The target was the SF3 helicase domain of replication protein E1 from human papillomavirus type 61.

Target sequence: VEFVPFISALKLFLKGVPKKSCMVFYGPSDTGKSLFCMSLLNFLGGAVISYVNSSSHFWLSPLADTKVGLLDDATYQCWQYIDTYLRTVLDGNAISIDRKHRNLTQLKCPPLMITTNINPLEDPTFKYLHSRIVVFQFLHKCPLNSNGDPV

Starting binder: MQYTLEAPPPEEARRLYRRLRRRVRRLLPREPDERERRRYRRAFREAERLRRRAAGGNKIAVLLAIAMYVAFEALLSQ

This is the structural model for those sequences.
């Protein structure tokens, strides 16, 4: 039964333990991974970010003022960005980010959930990320009603 | 590390709900201020709404209900 490791990981995640505060939810779009993560994020009162292909860290700025974050739908290019520029972030270290109006601020990343169709554990290119993430795979379709809620 | 995320069987889920719900109730303040009362009441009602939906067998609803109670307990244990 795989849900016991999930509970353990969630506890470490919520405490902000270094290298244990990035949970990755992997699977096809119709398995409910985004619904699960968004619902949990809303319960926790967190912020959502989406990747922007930019040399600036500006797209991370909503994370500066929140206790939990969600990076929804990480693409392969997003994973390359994380591997290139955000390794120290996953170790629990602060980075400088651009804010609106060119202000720089220090971001210590909150616990971060990532949803994705790309499993970085299957790609040696991302070997430095392997010890800094835990991956939970969603295998089964999630039936939804007309409101987008689980049936 | 990689895991497949699956909901526990219904009997195991019910045992988890009972245990988690009991732990949350023990951690609630006896005399909460107004802000705490609203926050905890809302959190409890949302977790219970998902638990009732989970009774229909939807695996994501089961996982969410468990996760929300775990998160609720963690919030109260700070």

All structures, and all verdicts on whether binding rose, fell or held, were computed rather than measured.

## Mutant 1

The variant with valine in place of Leu16 and tryptophan in place of Met68 showed poorer predicted binding. The shorter valine only grazed target Phe3, which leucine had packed against. Tryptophan stayed on target Phe43 and hydrogen-bonded to Ser39. Either mutation could have been responsible.

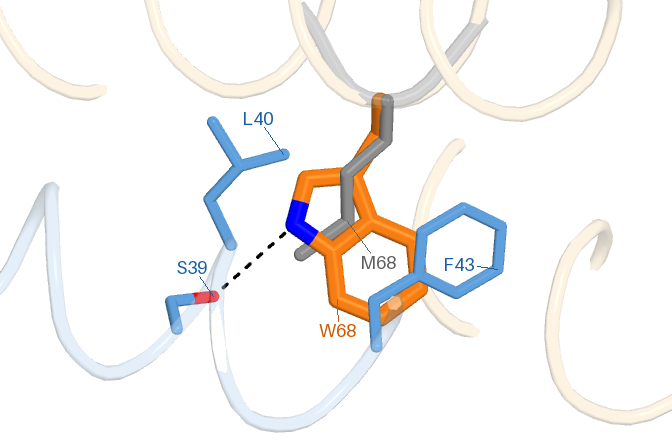
Tryptophan (orange) in place of Met68 (gray), with target Ser39, Leu40 and Phe43 (blue). These views use one predicted model apiece and draw its polar contacts as dashes; the discussion ignores those that don't recur across predictions.

## Mutant 2

With valine in place of Met1 and phenylalanine in place of Leu5, modelled binding was weaker than in the running best, still the starting design. Both positions kept their backbone hydrogen bonds. Valine added contact with target Val134, and the ring traded target Phe25 for Phe36, neither of which readily explained the decline.

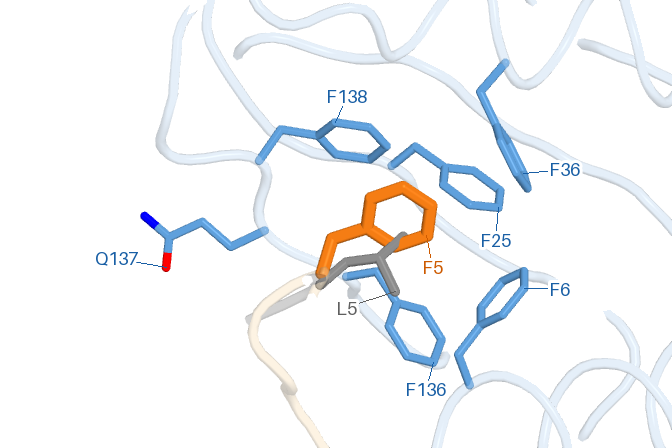
Phenylalanine in place of Leu5, with target Phe6, Phe25, Phe36, Phe136 and Phe138.

## Mutant 3

The binder with valine in place of Leu5 was predicted to roughly match the running best. Valine lost target Phe6 and Phe25 but kept Phe136, Phe138 and the backbone hydrogen bond to Gln137, which apparently sufficed.

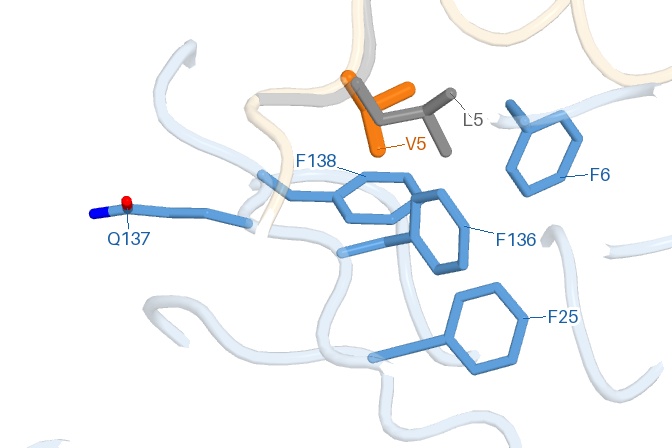
Valine in place of Leu5, with target Phe6, Phe25, Phe136 and Phe138.

## Mutant 4

Methionine in place of Leu63 and valine in place of Ala74 gave better predicted binding, and this mutant became the running best. Methionine kept target Phe36 and reached Phe3, while valine kept target Leu14 and added Lys11. Both plausibly extended the third helix's nonpolar packing, since even lysine offers a hydrocarbon stem, but their contributions were not separated.

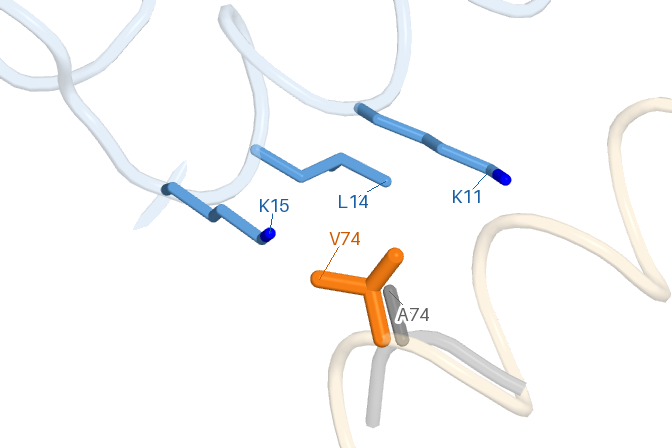
Valine in place of Ala74, with target Lys11, Leu14 and Lys15.

## Mutant 5

With tyrosine in place of both Asn58 and Phe72, predicted binding was far weaker than in the running best. Asn58 had lain against target Pro150 and Val151, hydrogen-bonding to the latter's backbone, while Phe72 had only brushed target Phe43. The mutant could not be placed reliably on the target, leaving the cause unclear.

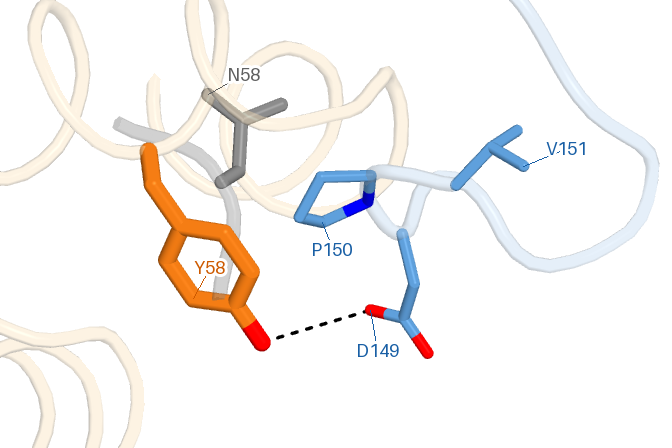
Tyrosine in place of Asn58, with target Asp149, Pro150 and Val151.

## Mutant 6

The binder with leucine in place of Met63 and phenylalanine in place of Met68 about equalled the running best in computed binding. Leucine gave up target Phe3, whereas the ring added target Ser39 and Leu40 to the existing Phe43 contact. The mutations may have been neutral or may have cancelled, and neither was kept.

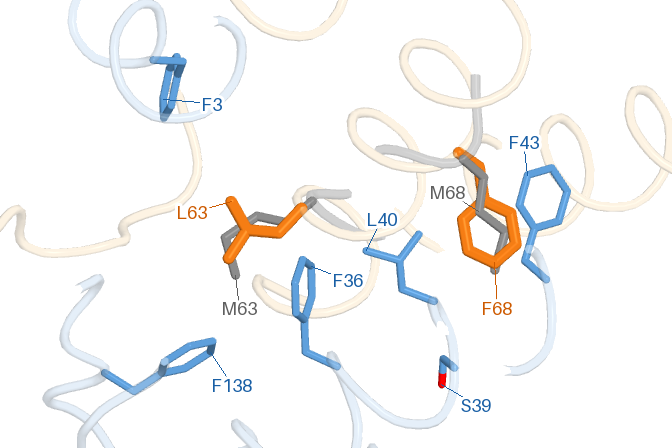
Phenylalanine in place of Met68 and leucine in place of Met63, with target Phe3, Phe36 and Phe43.

## Mutant 7

The variant with tyrosine in place of both Ala67 and Met68 showed far poorer predicted binding. Alanine had sat against target Phe6 and Leu40, and tyrosine also met Leu10 and Phe36, probably crowding a spot suited to a methyl group. Binder position 68 meanwhile exchanged target Phe43 for Ser39, another possible cost.

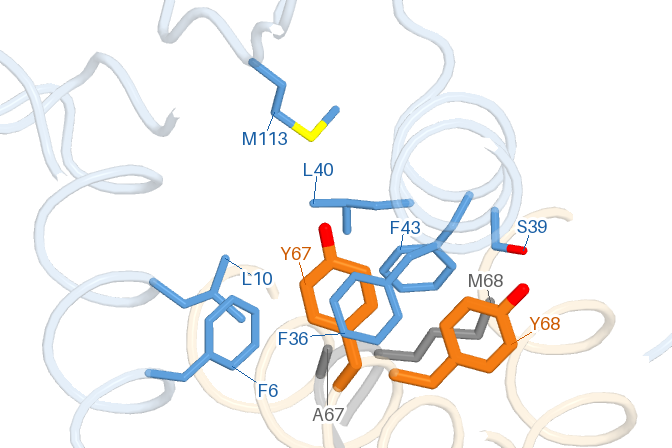
Tyrosines in place of Ala67 and Met68, with target Phe6, Leu10, Phe36, Leu40 and Phe43.

## Mutant 8

With lysine in place of Met1 and histidine in place of Thr4, modelled binding was about as strong as in the running best, which stood. Lysine preserved the backbone hydrogen bond to target Val135. Histidine stayed on target Leu139 and added a hydrogen bond to Gln137, without evident benefit.

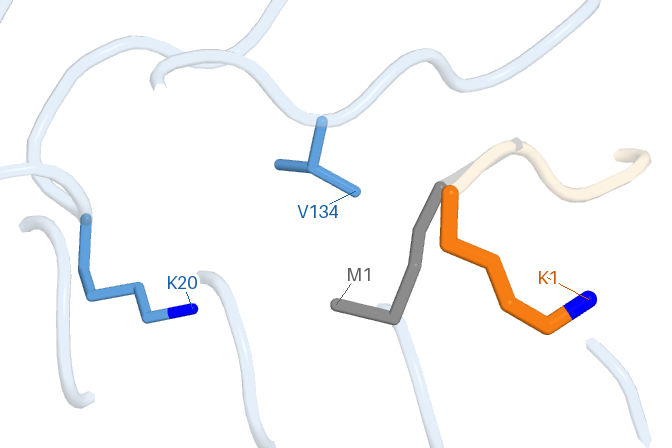
Lysine in place of Met1, with target Lys20 and Val134.

## Mutant 9

The binder with histidine in place of Thr4 and phenylalanine in place of Leu5 was predicted to outbind the running best, and replaced it. Histidine touched target Glu2 as well as Leu139. Phenylalanine exchanged target Phe3 and Phe25 for Phe36, keeping Phe6, Phe136 and Phe138. A ring is a natural partner for that aromatic cluster, but each mutation had appeared before without a gain, so the benefit seemed to depend on context.

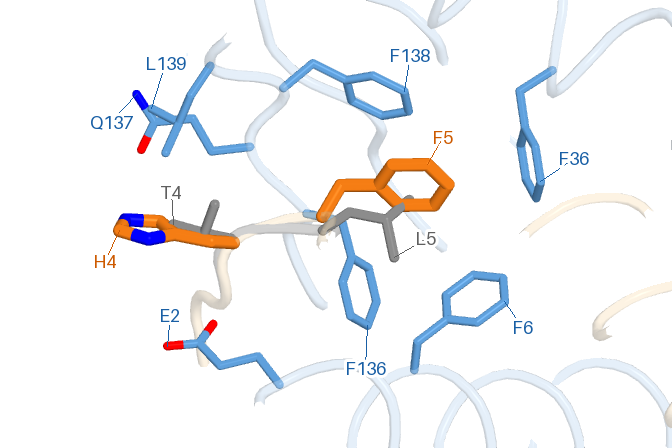
Phenylalanine in place of Leu5 and histidine in place of Thr4, with target Glu2, Phe6, Phe36 and Leu139.

## Mutant 10

Glutamine in place of Met1 left predicted binding essentially unchanged and was not kept. The hydrogen bond to target Val135 survived, as one would expect of a bond between backbones.

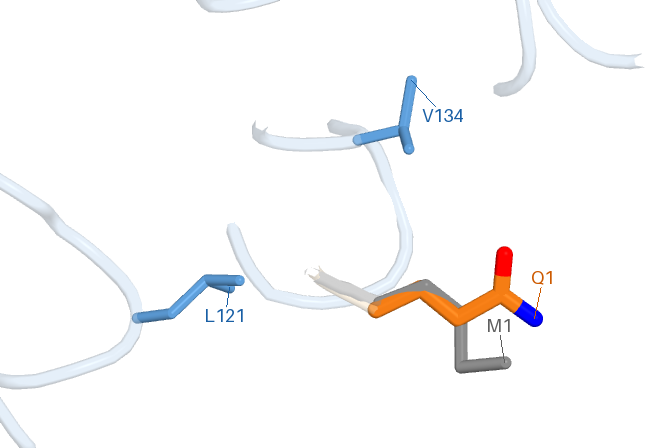
Glutamine in place of Met1, with target Leu121 and Val134.

## Mutant 11

With leucine in place of Phe5 and phenylalanine in place of Met68, computed binding was about as strong as in the running best, which was retained. Leucine recovered target Phe3 and Phe25 but lost Phe36, while the new ring again spread over target Ser39, Leu40 and Phe43. That broader packing could have masked a cost of restoring leucine.

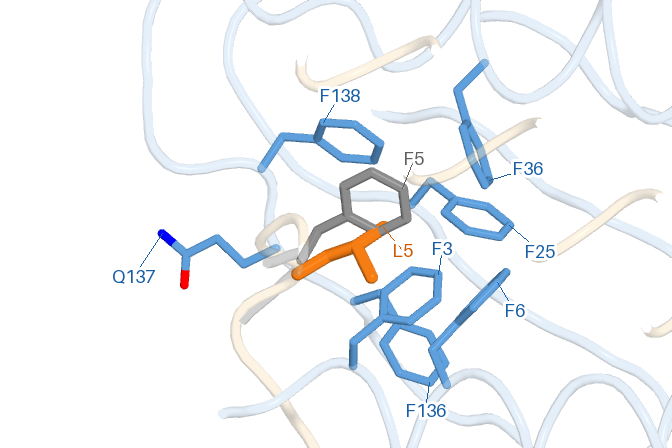
Leucine in place of Phe5, with target Phe3, Phe6, Phe25 and Phe36.

## Mutant 12

The binder with phenylalanine in place of Tyr3 and leucine in place of Glu12 was predicted to slightly underperform the running best. The ring kept tyrosine's contacts, and leucine lay on target Phe3 as glutamate had. Elsewhere, binder Leu16 and Ala67 lost some packing, but the mutated sites offered no clear explanation.

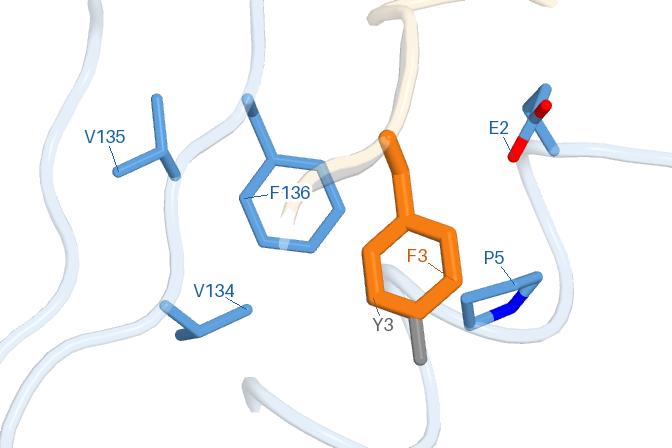
Phenylalanine in place of Tyr3, with target Glu2, Pro5, Val134 and Phe136.

## Mutant 13

The variant with isoleucine in place of Tyr3 showed poorer predicted binding. Backbone pairing with target Val135 and Gln137 held, as did packing against Pro5 and Phe136, but contact with Glu2 and Val134 disappeared. The shorter, branched side chain probably could not span the surface that the ring had covered.

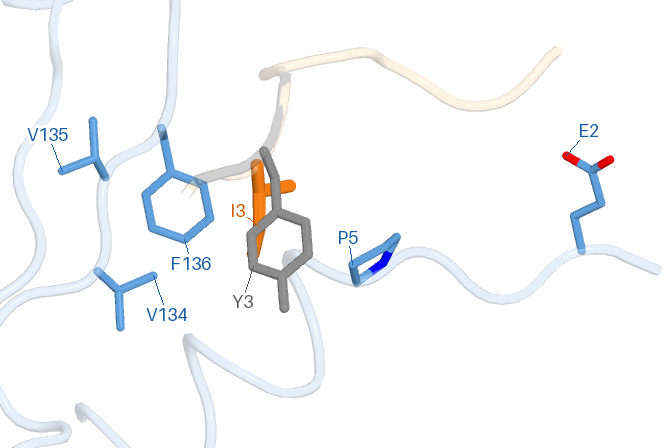
Isoleucine in place of Tyr3, with target Glu2, Pro5, Val134 and Phe136.

## Mutant 14

With leucine in place of Met63 and histidine in place of Ala67, modelled binding was far weaker than in the running best. Methionine had touched target Phe3 and Phe6, and alanine had nestled among target Phe6, Phe36 and Leu40. No trustworthy arrangement emerged for the mutant complex. Since leucine had been tolerated earlier, the likelier cause was a bulky, polar histidine in a tight hydrophobic site.

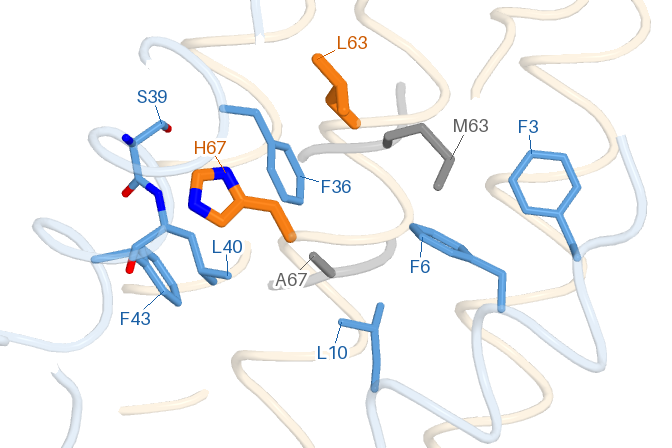
Histidine in place of Ala67 and leucine in place of Met63, with target Phe3, Phe6, Phe36 and Leu40.

## Mutant 15

The binder with leucine in place of Phe72 was predicted to outbind the running best and was carried forward. Phenylalanine had made no consistent contact, whereas leucine settled against target Phe43. The gain belonged to this mutation alone, perhaps because a smaller aliphatic side chain fitted that ring more easily.

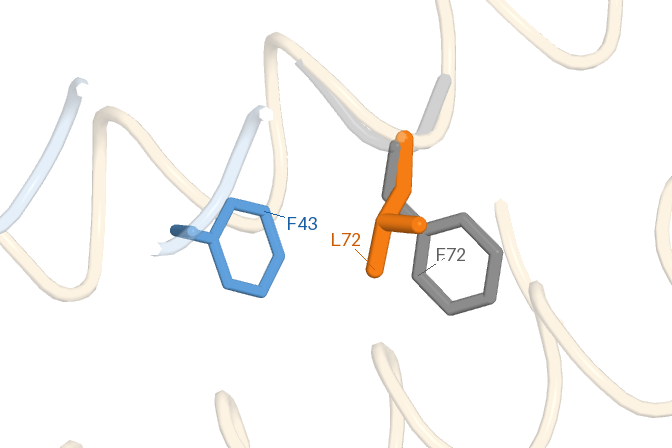
Leucine in place of Phe72, with target Phe43.

## Mutant 16

The variant with glutamine in place of Met1 and proline in place of His4 showed essentially unchanged predicted binding and was not kept. Glutamine maintained the backbone bond to target Val135. Proline only skimmed target Phe136, Gln137 and Leu139, suggesting that histidine's packing against Leu139 was dispensable.

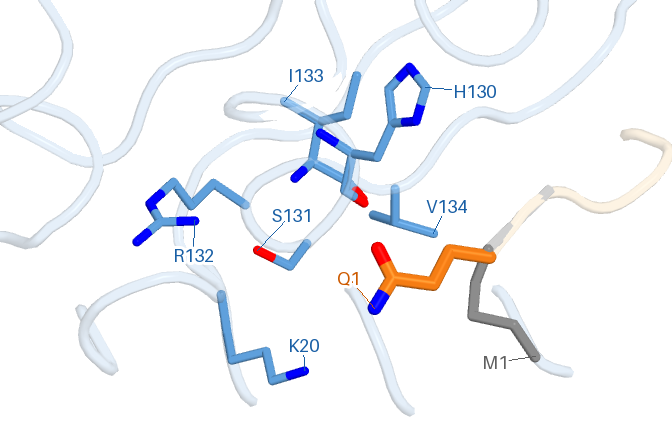
Glutamine in place of Met1, with target Lys20 and His130 through Val134.

## Mutant 17

With tryptophan in place of Leu75, computed binding was about as strong as in the running best, which stood. Leucine had scarcely reached target Leu44 and tryptophan found no lasting partner, so this position probably lay at the rim of the interface.

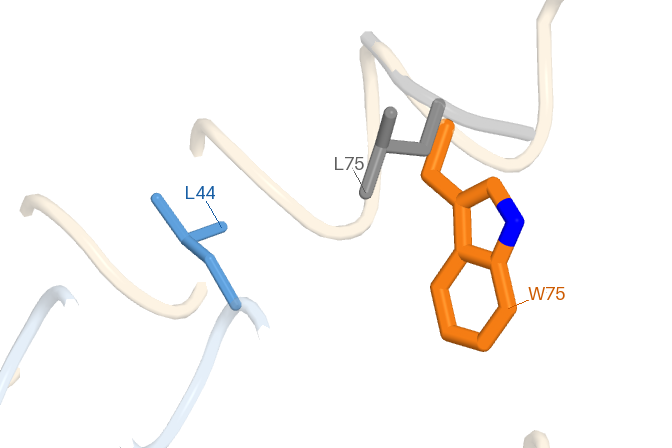
Tryptophan in place of Leu75, with target Leu44.

## What the predictions favored

The best design overall was mutant 15, which carried His4, Phe5, Met63, Leu72 and Val74 and was predicted to bind far better than the start.

Final binder: MQYHFEAPPPEEARRLYRRLRRRVRRLLPREPDERERRRYRRAFREAERLRRRAAGGNKIAVMLAIAMYVALEVLLSQ

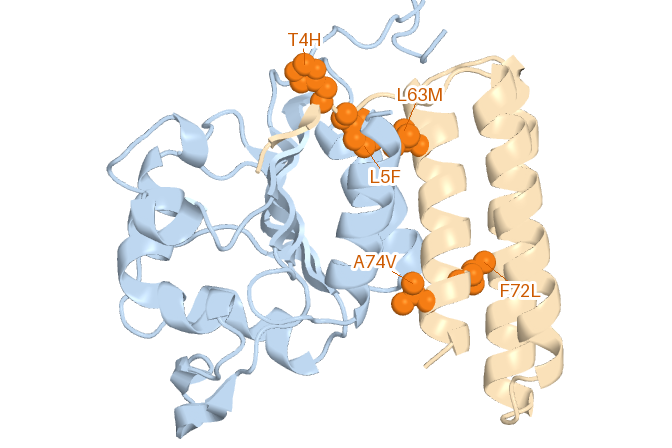
The final complex, with the target pale blue, the binder pale orange and side chains that differ from the start as orange spheres.

The predictions favored a short binder strand paired through its backbone with target Val135 and Gln137. Binder positions 1 and 4 accepted varied side chains, while position 3 did best with an aromatic ring, tyrosine in the best design. Position 5 placed a hydrophobic side chain among the target's phenylalanines, with the best size depending on context.

They also favored a closely fitted nonpolar face on the binder's third helix. Its Ile60, Leu64, Ile66 and Val70 made contacts but were never varied. The preferred pattern had a tiny alanine at 67 against target Phe6 and Leu40, methionine or phenylalanine at 68 and leucine at 72 against target Phe43, and methionine at 63 together with valine at 74.

The changes to avoid were isoleucine at binder position 3 and, judging only from double mutants, bulky polar rings at 67, the tyrosine pair at 58 and 72, and valine at 16 combined with tryptophan at 68.